# Mutating a minibinder against the CMP domain of SATB2

The target is the CMP domain of the human DNA-binding protein SATB2.

Target sequence: GLMIPVFCVVEQLDGSLEYDNREEHAEFVLVRKDVLFSQLVETALLALGYSHSSAAQAQGIIKLGRWNPLPLSYVTDAPDATVADMLQDVYHVVTLKIQLQS

Starting minibinder: MKEVEVTLKEDGKLIERVVLVPDDITPLLANFFFRLIVVNGILESGRSATELMRDLIREIEEARNQ

Backbone model:
């Protein structure tokens, strides 16, 4: 197909000082194979219905299996790498963790 | 036969270099895996980067079949 299912966990911080009041939304998002990897977080958030402003400001972390997570900016230096290039063979063990700023 | 050379440098100093023969992965994916290995602090005593790369590939393939 033209799509890759990416498991996304979106965390929204509300800034509460009394306890961890994070909201987490976990959902598979279908992402076109030809989307640039640098645009993955924004593309995923727009698909989940977040505003363009929120989507543009979010930070992404990739978790592969049991290994320590890696910021998306560290995954590749190739500016033309696509989502398929990076995830097609590993999406079944990857979680895209997205942190929204508030 | 294609070979992929992956290097890690910090402030211009070579920290690690490995040459892979990617029989079953692309150069982009090999580079991603190598970065993952380095970030996890994984040149464990007695293990090479090549050995750890093979372990990671095996883990991914086993998870695919579960």
């Amino acid at each position: 197909g033209l799509m890759i299912p990416v498991f996304c966990v979106v965390e929204q911080l509300d800034g509460s000082l009394e306890y961890d009041n994070r909201e987490e939304h976990a959902e598979f998002v279908l992402v076109r194979k030809d989307v640039l990897f640098s645009q993955l977080v924004e593309t995923a958030l727009l698909a989940l219905g977040y505003s363009h402003s929120s989507a543009a400001q979010a930070q992404g972390i990739i978790k592969l299996g049991r290994w320590n997570p890696l910021p998306l900016s560290y995954v590749t230096d190739a500016p033309d790498a696509t989502v398929a290039d990076m995830l097609q063979d590993v999406y079944h063990v990857v979680t895209l963790k997205i942190q929204l700023q508030s | 036969m294609k070979e992929v050379e992956v290097t890690l440098k910090e402030d211009g100093k070579l920290i690690e270099r490995v040459v892979l023969v990617p029989d079953d992965i692309t150069p982009l994916l090999a580079n991603f895996f190598f970065r993952l290995i380095v970030v996890n602090g994984i040149l464990e005593s007695g293990r090479s980067a090549t050995e750890l790369m093979r372990d990671l590939i095996r883990e991914i393939e086993e998870a695919r079949n579960q």

All structures and binding changes described here are computed predictions, unconfirmed by measurement.

## Threonine 26 to tryptophan and leucine 28 to methionine

Should the binder's threonine 26 become tryptophan and its leucine 28 become methionine, recognition of the target is predicted to deteriorate. Position 26 lies in a loop and position 28 in the first helix. Neither this variant nor the starting design can be placed reliably on the target, so contacts cannot explain the loss. The starting design remains the baseline, the best design so far, from which each new variant is made.

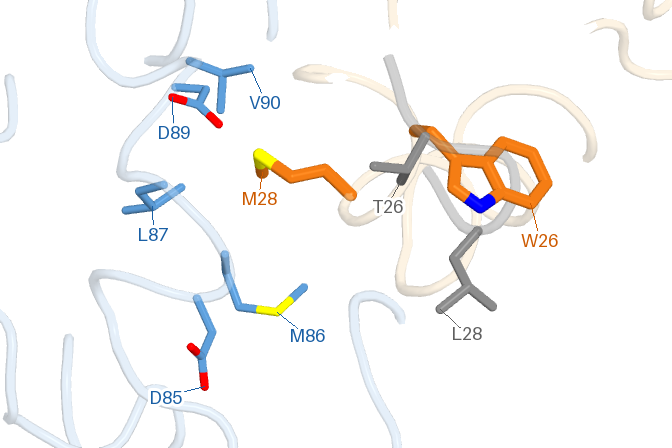
Threonine 26 to tryptophan and leucine 28 to methionine, with the old binder overlaid on the new pose, old side chains in gray, new ones in orange, and target residues including Asp85, Met86 and Asp89 in blue. Throughout, dashed lines are the polar contacts of just the one model drawn; only those that persist from model to model count as bonds in the text.

## Asparagine 40 to tryptophan and arginine 64 to histidine

This variant changes asparagine 40 to tryptophan and arginine 64 to histidine. The predicted verdict is a loss. The binder's first helix trades a small polar amide for a bulky ring, and its second helix gives up a long, positively charged side chain. The binding mode is still uncertain, and neither mutation can be blamed alone.

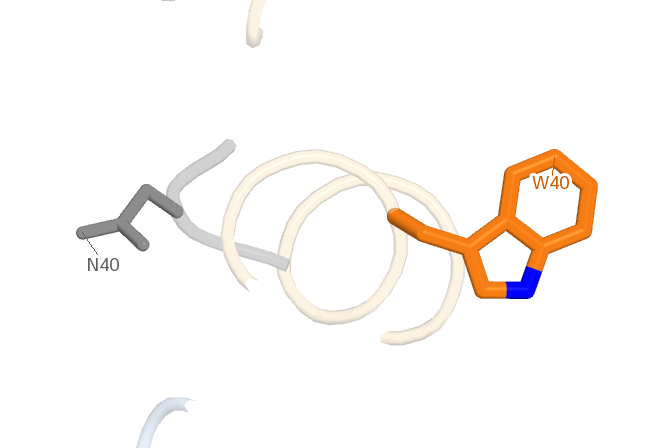
Asparagine 40 to tryptophan, with the old binder overlaid on the new pose and no target residue near enough to draw.

## Leucine 28 and leucine 56 to phenylalanine

With leucine 28 and leucine 56 both changed to phenylalanine, the target is expected to be engaged less well than by the baseline. Each binder helix gains an aromatic ring, still hydrophobic but larger and stiffer than leucine. No dependable model shows what these rings would touch, and the pair is dropped.

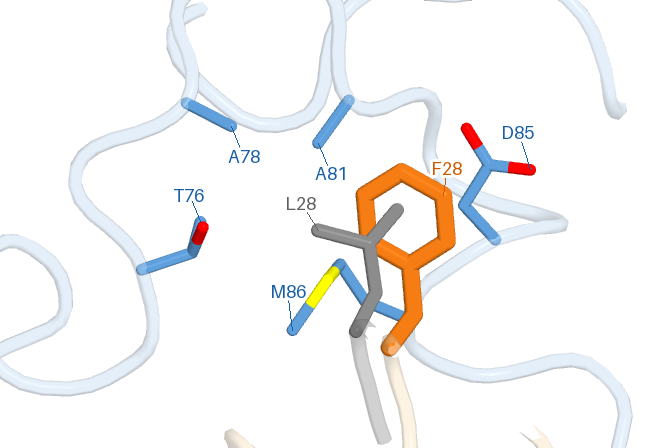
Leucine 28 to phenylalanine, shown with target Thr76, Ala78, Ala81, Asp85 and Met86.

## Leucine 36 to tryptophan and valine 39 to leucine

The binder is altered by mutating leucine 36 to tryptophan and valine 39 to leucine. Its predicted grip on the target loosens. Both mutations add bulk to the first helix, about a turn apart. Crowding is conceivable, but the binder's placement is too uncertain to show it.

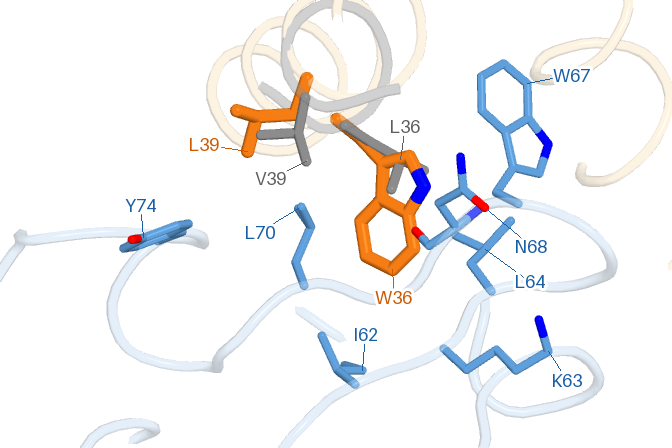
Leucine 36 to tryptophan and valine 39 to leucine, with target residues including Leu64, Trp67, Leu70 and Tyr74.

## Alanine 63 to tyrosine and arginine 64 to alanine

Should alanine 63 become tyrosine and arginine 64 become alanine, recognition is expected to worsen. Near the end of the binder's second helix, bulk shifts by one position and a positive charge disappears. Without a trustworthy pose, the cause of the loss stays open.

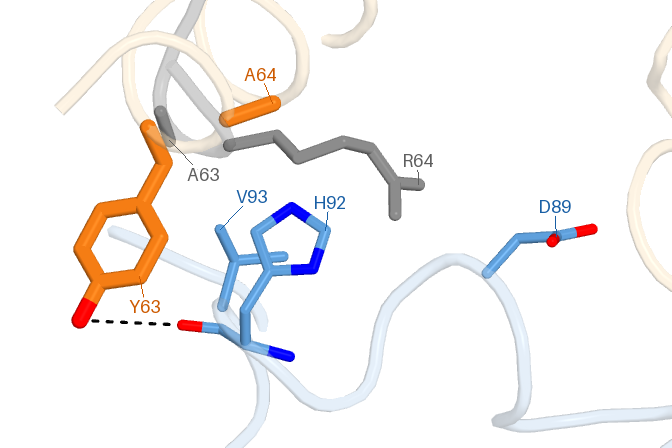
Alanine 63 to tyrosine and arginine 64 to alanine, shown with target Asp89, His92 and Val93.

## Phenylalanine 32 to serine and arginine 35 to methionine

This variant changes phenylalanine 32 to serine and arginine 35 to methionine. The computed verdict is a loss. The binder's first helix sheds both an aromatic surface and a charge able to form salt bridges. Either could matter, but the mutations come together and their contacts are unresolved.

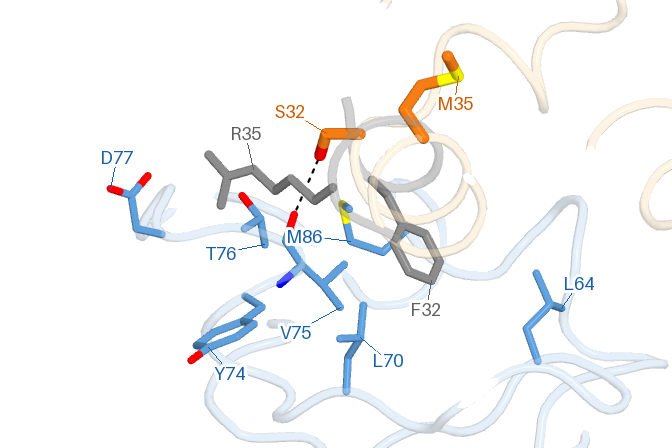
Phenylalanine 32 to serine and arginine 35 to methionine, with target residues including Leu64, Tyr74, Asp77 and Met86.

## Leucine 43 to valine and arginine 64 to lysine

With leucine 43 changed to valine and arginine 64 to lysine, the target is predicted to be engaged about as well as by the baseline. Both mutations are conservative, which may explain the tolerance: the binder's loop position 43 stays hydrophobic and its helical position 64 stays positive. The pose remains unsettled, and neither mutation is kept.

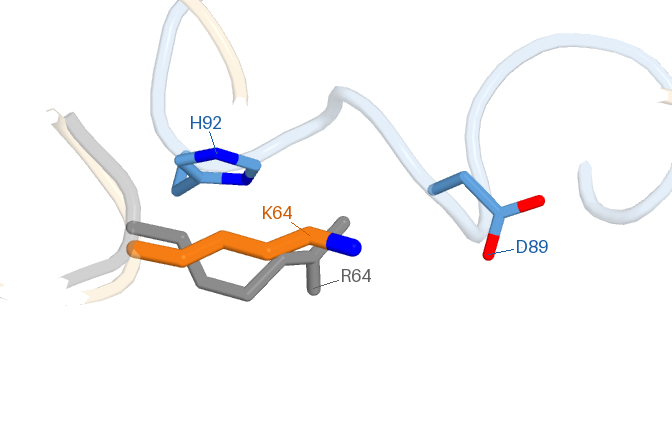
Arginine 64 to lysine, shown with target Asp89 and His92.

## Leucine 56 to histidine

The binder is altered by mutating leucine 56 to histidine. Its modelled grip loosens. Here the loss belongs to a single mutation, which puts a polar ring into the second helix. The position may prefer a hydrophobic side chain, although no reliable contacts support that inference. The starting design is still the baseline.

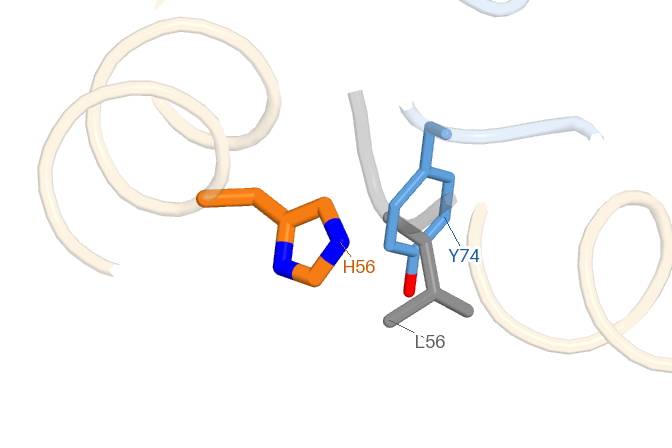
Leucine 56 to histidine, with the old binder overlaid on the new pose and target Tyr74 drawn.

## Lysine 9 to isoleucine and phenylalanine 32 to tryptophan

Should lysine 9 become isoleucine and phenylalanine 32 become tryptophan, recognition is predicted to improve greatly. This variant becomes the baseline, carrying both mutations forward.

The binder now has a well-defined place on the target. From the first helix, its Trp32 nestles against a hydrophobic patch formed by target Ile62, Leu64, Val75, Met86, Leu87 and Val90. The broad indole ring plausibly fills this site more completely than phenylalanine could. Binder Ile9, in the first strand, makes no consistent contact with the target. That points toward Trp32 as the likelier contributor, but no variant separates the two mutations.

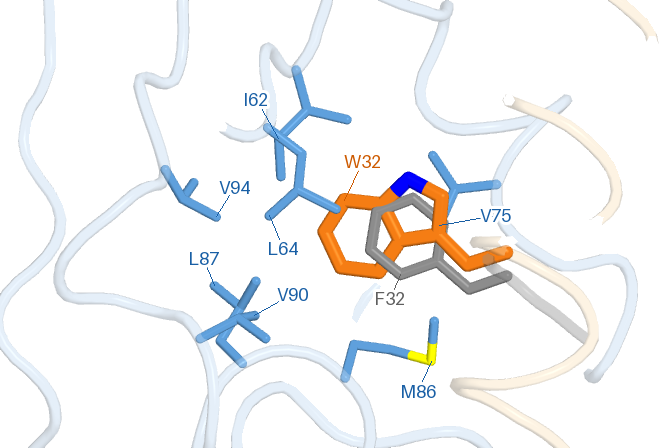
Phenylalanine 32 to tryptophan, with target residues including Ile62, Leu64, Val75, Met86, Leu87 and Val90.

## Leucine 36 to valine

This variant changes leucine 36 to valine. The predicted verdict is a gain, and Val36 joins the baseline.

One helical turn from Trp32, the binder's Leu36 rests against target Leu64, Trp67 and Leu70. Valine keeps the contacts with Trp67 and Leu70 but gives up Leu64, while binder Trp32 now also reaches target Val94. The shorter side chain may let the tryptophan settle more deeply. Losing a contact at one position can thus accompany a better fit at another.

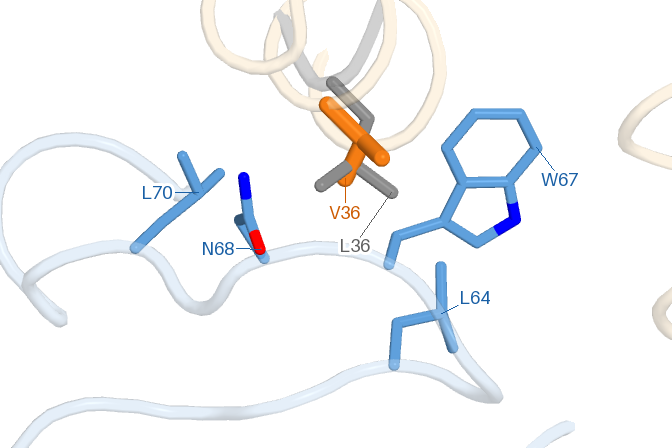
Leucine 36 to valine, shown with target Leu64, Trp67, Asn68 and Leu70.

## Threonine 26 to proline

With threonine 26 changed to proline, the target is expected to be engaged about as well as by the baseline. In this binder loop, threonine has no lasting target contact, and proline only grazes target Asp89. Elsewhere, binder Leu29 meets target Val90 and binder Arg64 meets target Val93, while Trp32 loses target Val94. These shifts may offset one another, and the baseline keeps Thr26.

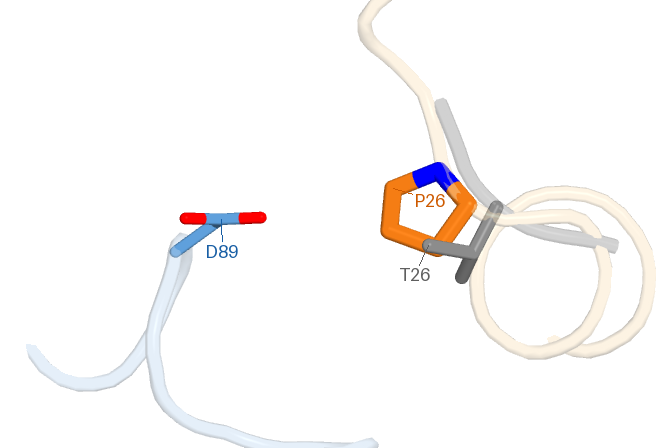
Threonine 26 to proline, shown with target Asp89.

## Valine 36 to tryptophan and arginine 64 to isoleucine

The binder is altered by mutating valine 36 to tryptophan and arginine 64 to isoleucine. Its predicted grip loosens sharply, and the baseline stands.

Locally, little looks amiss. Binder Trp36 still lies against target Trp67 and Leu70 and adds a hydrogen bond to the backbone of target Asn68. Binder Ile64 touches target Val93, although arginine's hydrogen bond to the backbone of target Asp89 is gone. Binder Leu29 and Ile60 also gain contacts with target Val90 and Trp67, respectively.

However, packing is lost along the first helix: Trp32 with target Val94, Phe33 with target Val90, and Asn40 with target Trp67. A large ring at position 36 may push this helix out of its preferred seat, which would fit the earlier loss with Trp36 and the gain with valine. Both tryptophan variants carry a second mutation, so the blame remains uncertain.

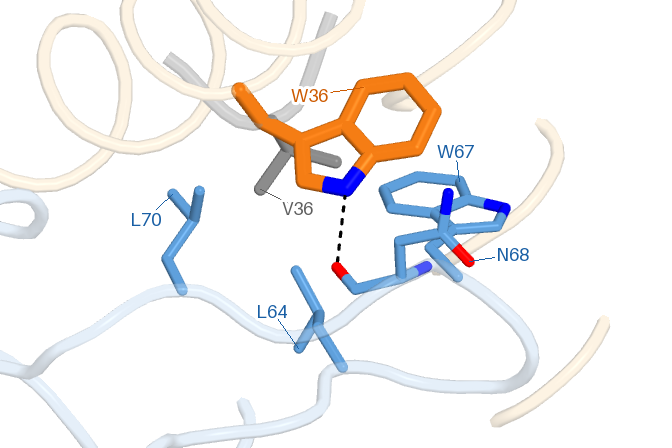
Valine 36 to tryptophan, shown with target Leu64, Trp67, Asn68 and Leu70.

## Arginine 35 to asparagine

Should arginine 35 become asparagine, recognition is predicted to continue essentially unaltered. From the binder's first helix, Arg35 forms a hydrogen bond to the backbone of target Tyr74 and a salt bridge with target Asp77. Asparagine keeps only the hydrogen bond. Binder Leu28, Trp32 and Ile42 also lose their respective contacts with target Asp85, Val94 and Trp67.

The contacts do not explain why these losses cost so little, but the salt bridge appears dispensable. Arg35 stays in the baseline.

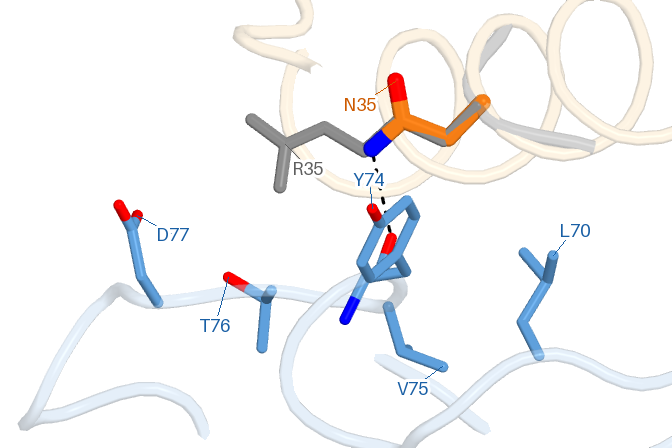
Arginine 35 to asparagine, with target residues including Tyr74 and Asp77.

## Isoleucine 37 to leucine and isoleucine 42 to glutamate

This variant changes isoleucine 37 to leucine and isoleucine 42 to glutamate. The computed verdict is a gain, and both mutations enter the baseline.

In the binder's first helix, Ile37 has no stable target contact, whereas Leu37 brushes target Trp67. In the following loop, Ile42 leans on that same tryptophan, whereas Glu42 only skims it and target Arg66. Such light contacts do not clearly account for the gain. Glutamate may benefit from the nearby positive charge, although it forms no salt bridge, and leucine generally suits a helix better than isoleucine does. Neither mutation is tested alone.

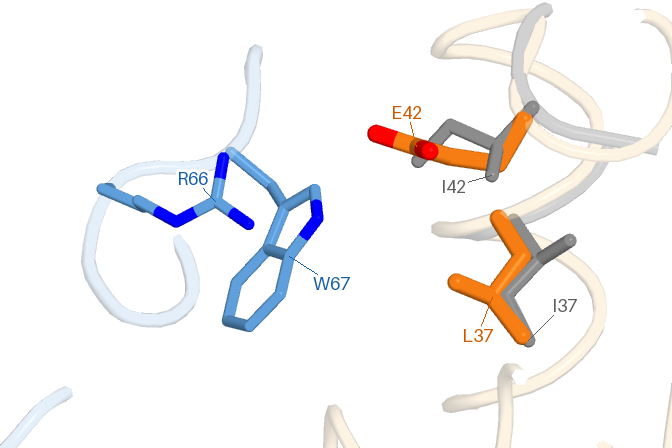
Isoleucine 37 to leucine and isoleucine 42 to glutamate, shown with target Arg66 and Trp67.

## The resulting design

The best design overall combines lysine 9 to isoleucine, phenylalanine 32 to tryptophan, leucine 36 to valine, isoleucine 37 to leucine and isoleucine 42 to glutamate. It is predicted to bind far better than the starting design, and its interface is modelled with confidence.

Final sequence: MKEVEVTLIEDGKLIERVVLVPDDITPLLANWFFRVLVVNGELESGRSATELMRDLIREIEEARNQ

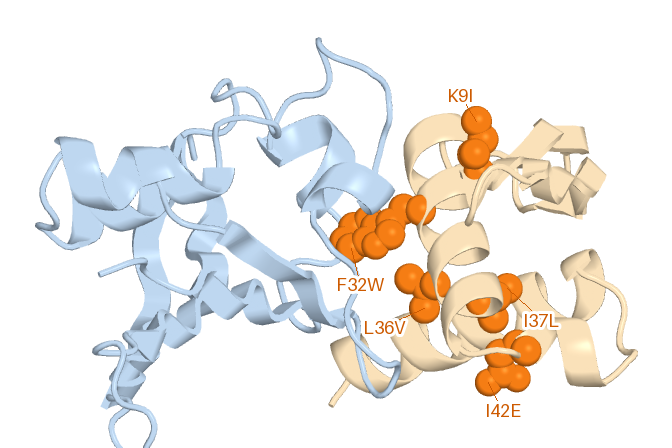
The whole final complex, with the target in pale blue, the binder in pale orange, and side chains that differ from the start as orange spheres.

## What this target wants from a binder

The predictions favor a helix that presents a large aromatic side chain, Trp32, to the target's hydrophobic patch of Ile62, Leu64, Val75, Met86, Leu87, Val90 and Val94. Nonpolar binder residues surround it, with Leu28 and Leu29 on target Met86 and Phe33 on target Leu64 and Val90. At binder position 36, compact valine is preferred against target Trp67 and Leu70.

In the final model, binder Leu8 and Val39 cover target Tyr74, while the second helix sets Leu56 against target Trp67 and Ile60 against target Leu64 and Val93. Polar binder residues complete the interface. Asn40 forms hydrogen bonds with target Asn68, Glu59 makes a salt bridge with target Arg66, and Arg64 bonds to the backbone of target Asp89. At binder position 35, either arginine or asparagine can bond to the backbone of target Tyr74. Binder Leu37 and Glu42 are favored as a pair at the edge of the site.

The predictions argue against histidine at binder position 56. On the weaker evidence of paired mutations, they also discourage serine at 32, tryptophan at 36 or 40, methionine or phenylalanine at 28, and removal of the positive charge at 64. Overall, they favor a large aromatic anchor with neighbors that leave it room.